# Reading the interface of an oxidoreductase minibinder

The starting design is a 66-residue minibinder set against a PPOX class F420-dependent oxidoreductase from an Actinomycetota bacterium. Every structure and outcome described here is computed, not measured.

Target sequence: MHAMTDAQWRAFLREGTRTGKLALVLPSGRPSVTPVWFILGEDDVLRFTTGANTPKARALAAHPDACLLVDLEEPPYGYVRVSGTVRLVEDQELCLAVATAAGARYMGPERAESYGQRNSGGDEIVVELPTSKVQALAGIAD

Starting binder sequence: DDGGGGDTAADKAEEAALFKEAAEKIKDDPEMRARLARVQRSKKKSSAKRTIFVLKTMLKQHARQQ

A model of the two together, with the target as the first chain:
């Protein structure tokens, strides 16, 4: 087992179609964890879209501390965990860009535009999680 | 909101070049022109890297639709 380098955890976050398991604090104070389709930008910011009027968006507006986990569920096992304070960004073009990139990543390039349009409507927002606090372990079973 | 406060000169140069490229490539597409105008208006409330991400995605979308 060893810590990943910066290049390694960035590559890990971009590899394949593994979802981010997003942990947040509900208004009740209870924990919540749900999968999200995310994109790591060249600016080292994790982004995903969500509806502005959803429990997830309301929870993050009230308590912007979040944690996103991505793991490898087969040998040699490993994970990247990003913790931080999210930003909620109301920008239609950013939302369309993030949703389109997620569509390309998780559905394939052919579906990018149709997925992007469906998931960037007028009530969608972008959640940004900077990669300022990263724990990244490789070869956990070694 | 960090509306460009942390931008490097290189990022700003890339942003400007991408605006120029987008304006030329999408000039005959009214929907894409309207989108580019929205990106231009919002860039002052954004970072150059965020704007670069948006412009690159728009150019990829435009290329796929050709």
């Amino acid at each position: 087992m060893h810590a990943m380098t910066d290049a390694q955890w960035r590559a890990f976050l971009r590899e394949g179609t593994r979802t981010g398991k997003l942990a947040l604090v509900l208004p009740s104070g209870r924990p919540s964890v749900t999968p999200v389709w995310f994109i790591l930008g060249e600016d080292d910011v994790l982004r995903f879209t969500t509806g502005a009027n959803t429990p997830k968006a309301r929870a993050l507006a009230a308590h912007p501390d979040a944690c996103l986990l991505v793991d490898l569920e087969e040998p040699p096992y490993g994970y990247v965990r990003v913790s931080g304070t999210v930003r909620l960004v109301e920008d239609q073009e950013l939302c369309l860009a993030v949703a389109t990139a997620a569509g390309a990543r998780y559905m394939g390039p052919e579906r990018a535009e149709s997925y992007g349009q469906r998931n960037s409507g007028g009530d969608e927002i972008v959640v940004e999680l900077p990669t300022s606090k990263v724990q990244a372990l490789a070869g956990i079973a070694d | 909101d960090d509306g460009g406060g942390g931008d490097t000169a290189a990022d700003k140069a890339e942003e400007a070049a991408l605006f120029k490229e987008a304006a030329e490539k999408i000039k005959d597409d009214p929907e894409m022109r309207a989108r580019l105008a929205r990106v231009q208006r919002s860039k002052k409330k954004s970072s150059a890297k965020r704007t670069i991400f948006v412009l690159k995605t728009m150019l990829k979308q435009h290329a796929r639709q050709q």

The binder's second helix brings Arg35, Arg38 and Val39 against the target's Glu93. Its third helix lays Phe53, Val54 and Thr57 along the target helix bearing Leu94, Ala97 and Thr100. Around them, the binder's Arg50, Lys56 and Arg64 form salt bridges with the target's Glu128, Glu42 and Glu113, respectively. Each candidate carries one or more replacements in the binder and is compared with the running best, initially this design.

## F53V

The binder's Phe53 rests against the target's Ile39, Leu94, Ala97 and Val98. What happens when valine takes its place?

Prediction: The candidate is about as likely to bind, by the model, and the starting design stays. Val53 reaches only Leu94. The lost contacts do not explain the tie, which suggests that a smaller hydrophobic residue is tolerable in this background.

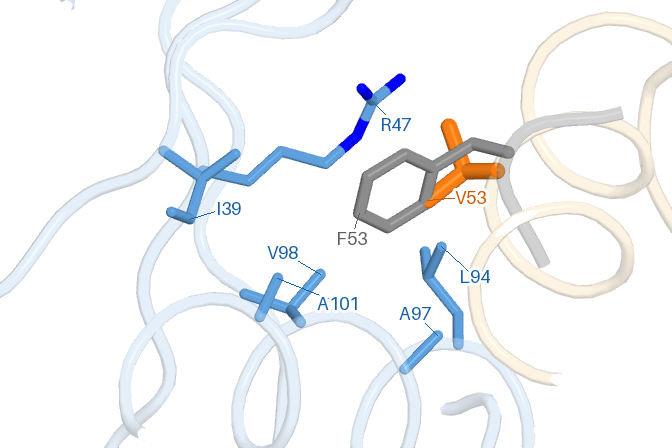
F53V beside the target's Ile39, Leu94, Ala97 and Val98, with the old side chain gray, the new one orange and target residues blue. Only one of the repeated predictions is pictured each time, with dashes for its possible hydrogen bonds; the text goes by what most predictions agree on, which may be fewer bonds.

## R50K and T57R

The binder's Arg50 pairs with the target's Glu128 and lies against Val89 and Leu94, near the positive Arg47 and Arg87. Binder Thr57 touches the target's Ala97 and Thr100. How do lysine at 50 and arginine at 57 fare?

Prediction: Predicted affinity falls sharply, and the candidate cannot be placed reliably. Lysine keeps the charge but lacks arginine's broad hydrogen-bonding tip, while Arg57 may be too bulky for its site. Either could be responsible.

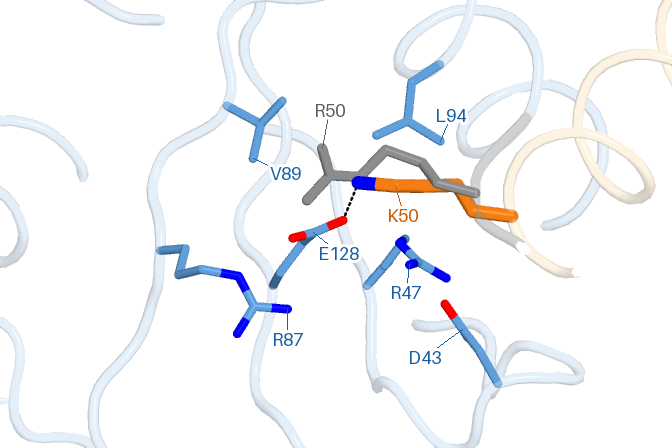
R50K among the target's Arg47, Arg87, Val89, Leu94 and Glu128.

## T57V

Valine resembles threonine in shape, with a methyl group in place of the hydroxyl. What does that exchange do where the binder's Thr57 meets the target's Ala97 and Thr100?

Prediction: The candidate is far more likely to bind, by the model, and becomes the running best. Val57 keeps the same partners, though binder Gln61 leaves the target's Glu113. Valine probably covers this largely nonpolar patch without the cost of stripping water from a hydroxyl.

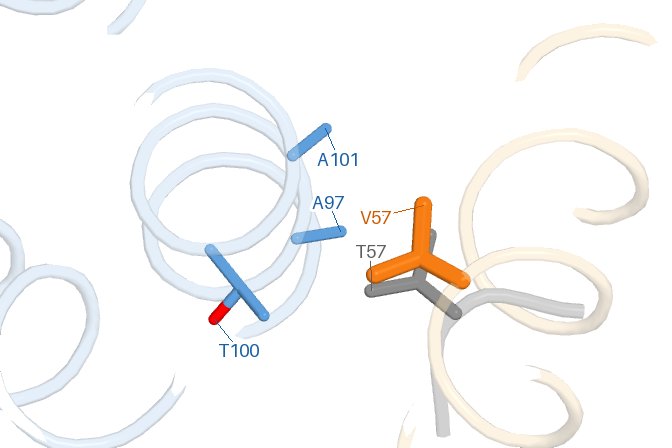
T57V next to the target's Ala97, Thr100 and Ala101.

## K49T

The binder's Lys49 leans on the target's Asp43, a loop residue. What follows from putting a short, uncharged threonine there?

Prediction: Predicted affinity drops steeply, and no dependable binding pose emerges. The modest original contact hardly explains this. Threonine may lack the reach, or its branching near the backbone may unsettle the helix.

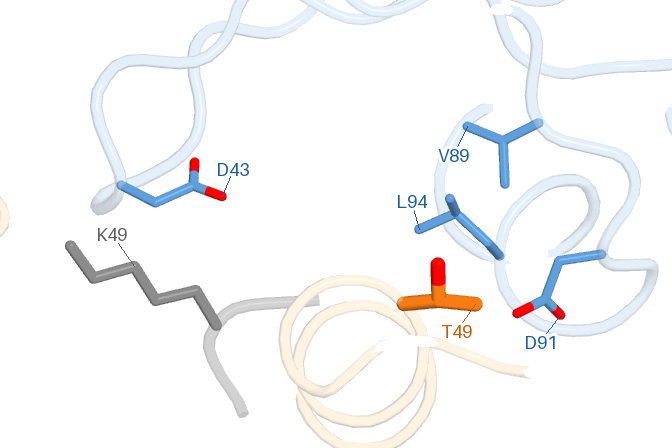
K49T, laid onto the earlier design's pose, near the target's Asp43, Val89, Asp91 and Leu94.

## F53M and R64I

In the running best, Phe53 touches the target's Ile39, Gly41, Leu94, Ala97 and Val98, and Arg64 rests on the target's Pro109. What do methionine and isoleucine, respectively, make of these sites?

Prediction: By the model, this candidate is much less likely to bind. Met53 keeps Ile39 and Val98 and meets the target's Arg47, but gives up the rest, while Ile64 only grazes Pro109. Thinner packing may contribute, but F53V shed contacts without penalty, and neither replacement is isolated.

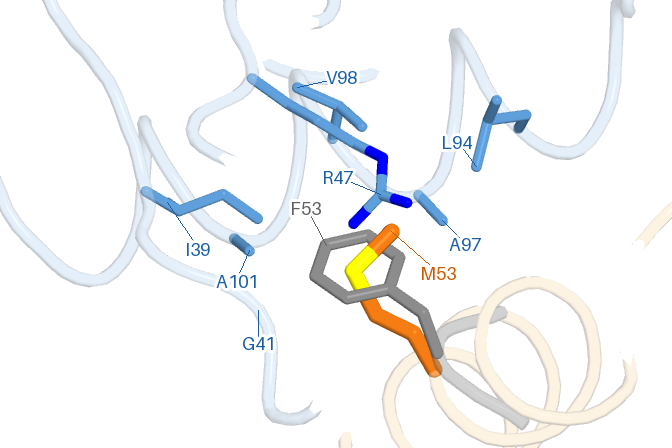
F53M with the target's Ile39, Gly41, Arg47, Leu94, Ala97 and Val98.

## D1G

Asp1, at the binder's amino terminus, has no lasting contact with the target. What does glycine change?

Prediction: Predicted affinity holds about level, so the replacement is not kept. Gly1 also has no stable partner, and this terminal charge seems to matter little.

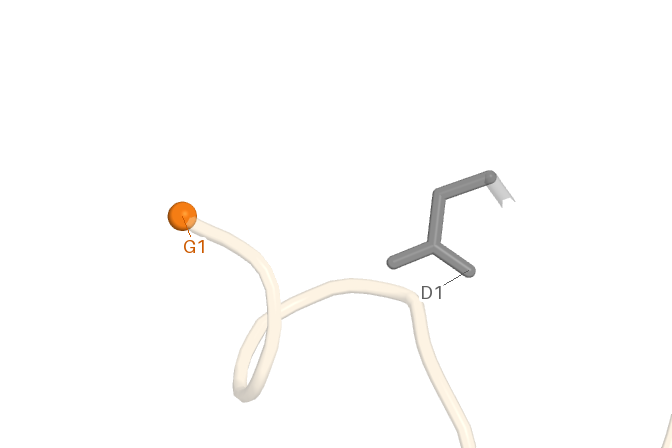
D1G, with the old binder laid onto the new pose and no target residue near enough to draw.

## F53Y and V57W

The binder's Phe53 occupies the target's hydrophobic patch around Ile39 and Leu94, and Val57 covers Ala97 and Thr100. How does the interface respond to tyrosine at 53 and tryptophan at 57?

Prediction: Predicted affinity falls a long way. Tyr53 loses Ile39, and Trp57 extends to the target's Leu96. Binder Arg35 trades packing on Leu96 for Glu93, and Arg38 stops packing on Glu93. The added bulk may shift the helices, though either ring could be the cause.

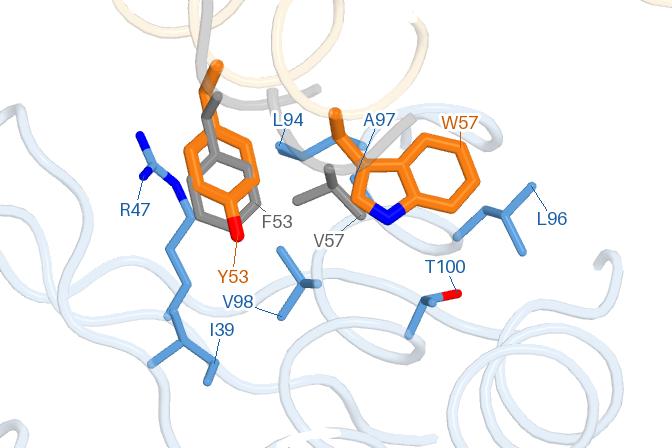
F53Y and V57W against the target's Ile39, Leu94, Leu96, Ala97, Val98 and Thr100.

## R50H and V57Y

The binder's Arg50 reaches past the target's Val89 and Leu94 to Glu128, while Val57 sits on Ala97 and Thr100. What if they become histidine and tyrosine?

Prediction: The candidate is far less likely to bind, by the model, and its placement is uncertain. Histidine, shorter and mostly neutral, probably cannot keep the salt bridge, and tyrosine may crowd position 57. The two effects cannot be separated.

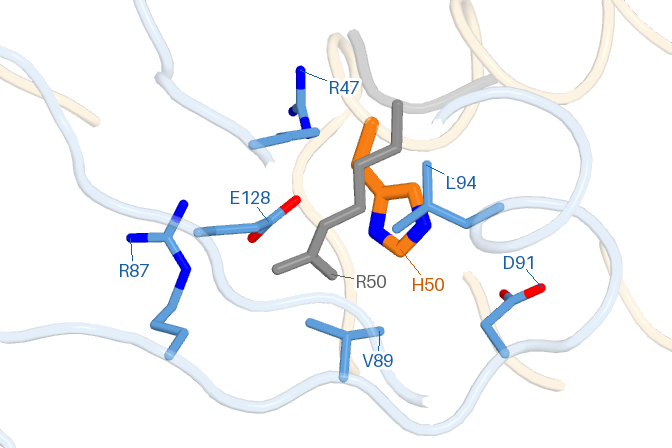
R50H near the target's Arg47, Arg87, Val89, Leu94 and Glu128.

## D28N

Asp28 lies in a binder loop and has no regular partner on the target. What comes of neutralizing it to asparagine?

Prediction: There is little change in predicted affinity, and the running best stands. Asn28 likewise makes no lasting contact. Binder Arg35 gains packing on the target's Glu93, without evident benefit.

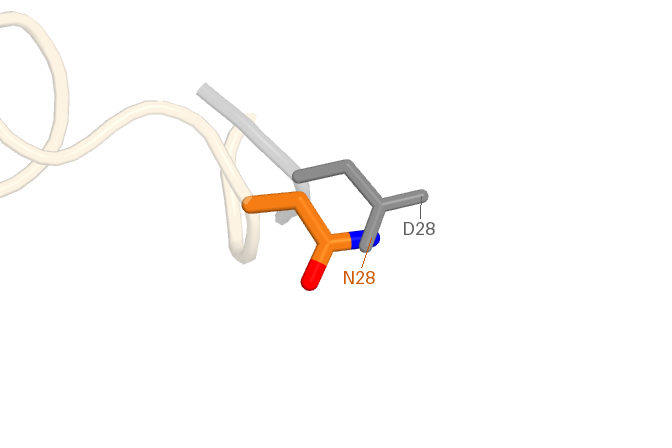
D28N, with no target residue close enough to show.

## F53D

The binder's Phe53 ring sits among the target's Ile39, Gly41, Leu94, Ala97 and Val98. What happens with aspartate there?

Prediction: Binding becomes much less likely, by the model. Asp53 leaves the hydrophobic patch and hydrogen-bonds to the backbone of the target's Glu42, close to the negative side chains of Glu42 and Asp43. Binder Arg64 also loses the target's Pro109. Since valine was tolerated earlier, charge and lost hydrophobicity are likelier causes than small size.

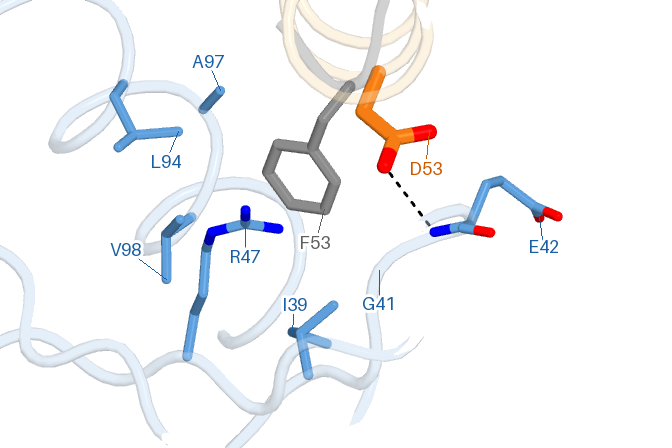
F53D beside the target's Ile39, Gly41, Glu42, Leu94, Ala97 and Val98.

## K49M and V57S

The binder's Lys49 touches the target's Asp43, and Val57 touches Ala97 and Thr100. How does methionine at 49 combine with serine at 57?

Prediction: Predicted affinity stays roughly where it is, and neither replacement is carried forward. Met49 lies against the target's Glu42 and Asp43, Ser57 keeps only Ala97, and binder Gln61 regains the target's Glu113. Gains may offset losses. Set beside K49T, this suggests that length or helix preference matters more than charge at 49.

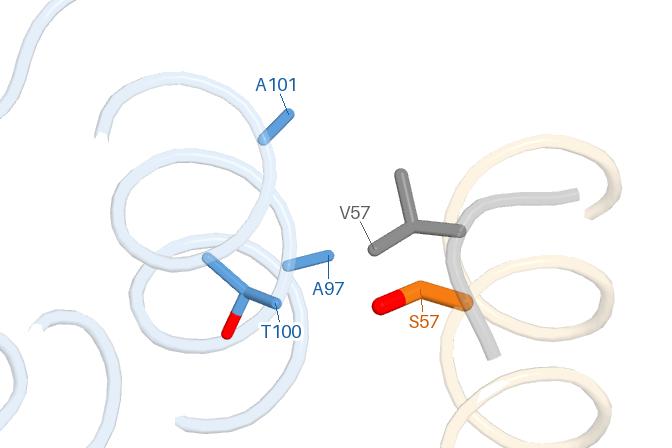
V57S facing the target's Ala97, Thr100 and Ala101.

## Q40R and V57T

Gln40, in the binder's second helix, has no consistent target contact, while Val57 rests on the target's Ala97 and Thr100. What do arginine at 40 and a return to threonine at 57 bring?

Prediction: The candidate is less likely to bind, by the model. Arg40 finds no stable partner, and Thr57 keeps valine's neighbors. Given the T57V result, the restored hydroxyl is the likelier cause, although arginine's share is unknown.

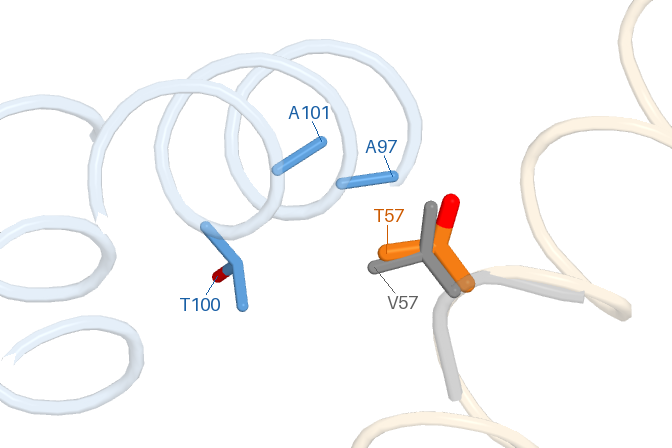
V57T alongside the target's Ala97, Thr100 and Ala101.

## Q65A

Near the end of the third helix, the binder's Gln65 hydrogen-bonds to the target's Glu113. What is the effect of trimming it to alanine?

Prediction: The chance of binding is about the same, by the model, so the running best remains. Ala65 loses the contact. A hydrogen bond at the rim probably earns little, because water can serve both partners instead.

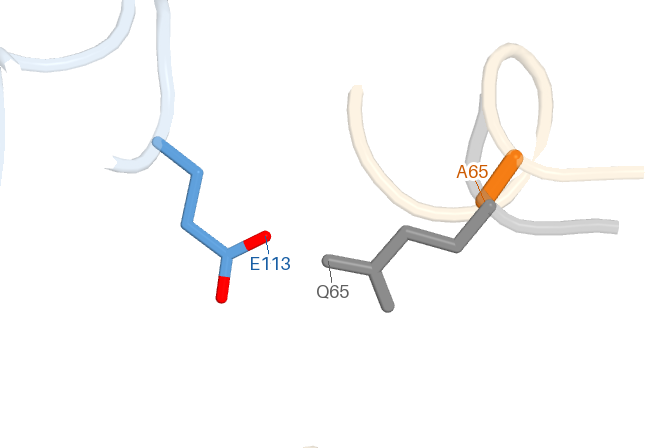
Q65A near the target's Glu113.

## F53S and K56E

The binder's Phe53 covers the target's patch around Leu94, and Lys56 forms a salt bridge with the target's Glu42. What results from serine at 53 and glutamate at 56?

Prediction: Predicted affinity falls heavily, and the binder adopts a different pose. Ser53 hydrogen-bonds to the target's Asp43, Arg47 and Glu42 backbone, while Glu56 touches Glu42 without a salt bridge. The new polar contacts apparently cannot make up for the combined loss of hydrophobic packing and charge pairing.

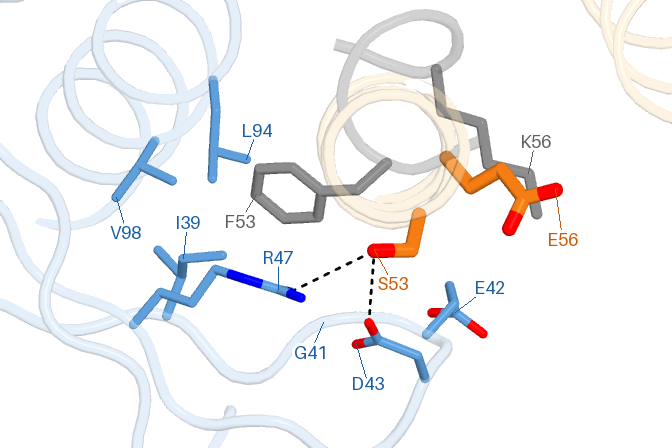
F53S and K56E with the target's Ile39, Glu42, Asp43, Arg47 and Leu94.

## D1G and R35Q

The binder's Asp1 has no settled contact, whereas Arg35 forms a salt bridge with the target's Glu93 and lies against Leu96. How do glycine at 1 and glutamine at 35 fare together?

Prediction: Predicted affinity rises, and this candidate becomes the running best with both replacements. Gly1 still has no partner, and Gln35 only brushes Glu93 and Leu96. Because D1G alone made little difference, R35Q probably drives the gain. Binder Glu14 no longer sits near the target's like-charged Glu42, which may help, but the contacts give no clear explanation.

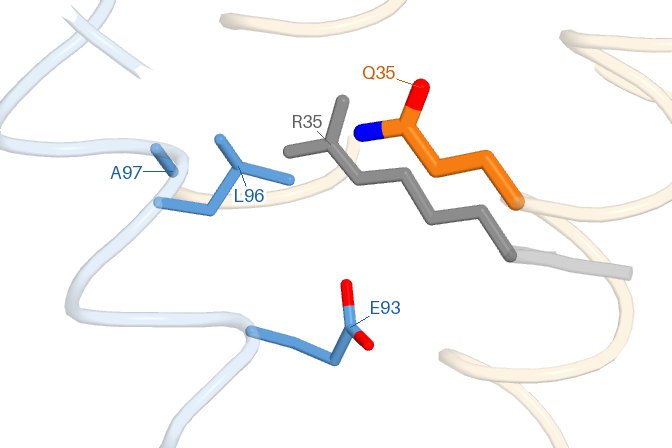
R35Q by the target's Glu93, Leu96 and Ala97.

## K56F

The binder's Lys56 both lies against the target's Glu42 and pairs with its charge. What does phenylalanine do here?

Prediction: The model makes this candidate far less likely to bind, and the running best is unchanged. Phe56 still touches Glu42 but cannot form the salt bridge, so this acidic loop appears to need a complementary charge more than a hydrophobic neighbor.

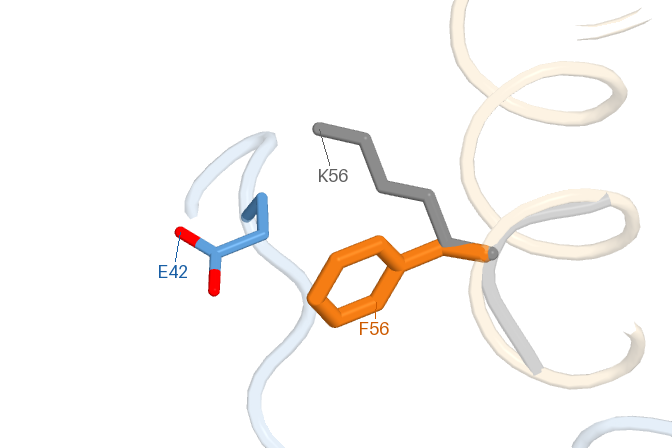
K56F next to the target's Glu42.

## What this target wants

The best design overall carries D1G, R35Q and T57V. It is far more likely to bind than the start, by the model, and its interface is predicted with confidence.

Final binder sequence: GDGGGGDTAADKAEEAALFKEAAEKIKDDPEMRAQLARVQRSKKKSSAKRTIFVLKVMLKQHARQQ

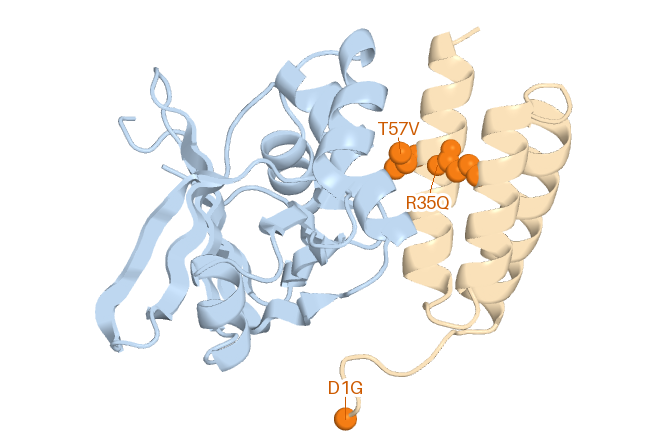
The whole final complex, with the target pale blue, the binder pale orange and side chains that differ from the start as orange spheres.

The predictions favor a hydrophobic center on the binder's third helix. Position 57 does best with compact, nonpolar valine against the target's Ala97 and Thr100, though serine is tolerated alongside Met49. Position 53 suits phenylalanine over the target's Ile39, Leu94 and Val98, with valine an equal in the starting background. Binder Val54, Val39 and Arg38 complete the contact around the target's Glu93, but are never varied.

Around that center, the predictions favor lysine at 56 for the target's Glu42 and a long side chain at 49. Arginine at 50, paired with the target's Glu128, seems worth keeping, although it is only replaced together with position 57. Glutamine appears preferable to arginine at 35, while positions 1, 28 and 65 seem permissive.

The predictions argue against aspartate at 53, threonine at 49 and loss of the positive charge at 56. Bulky residues at 57 also look risky, though they appear only in combination with other replacements.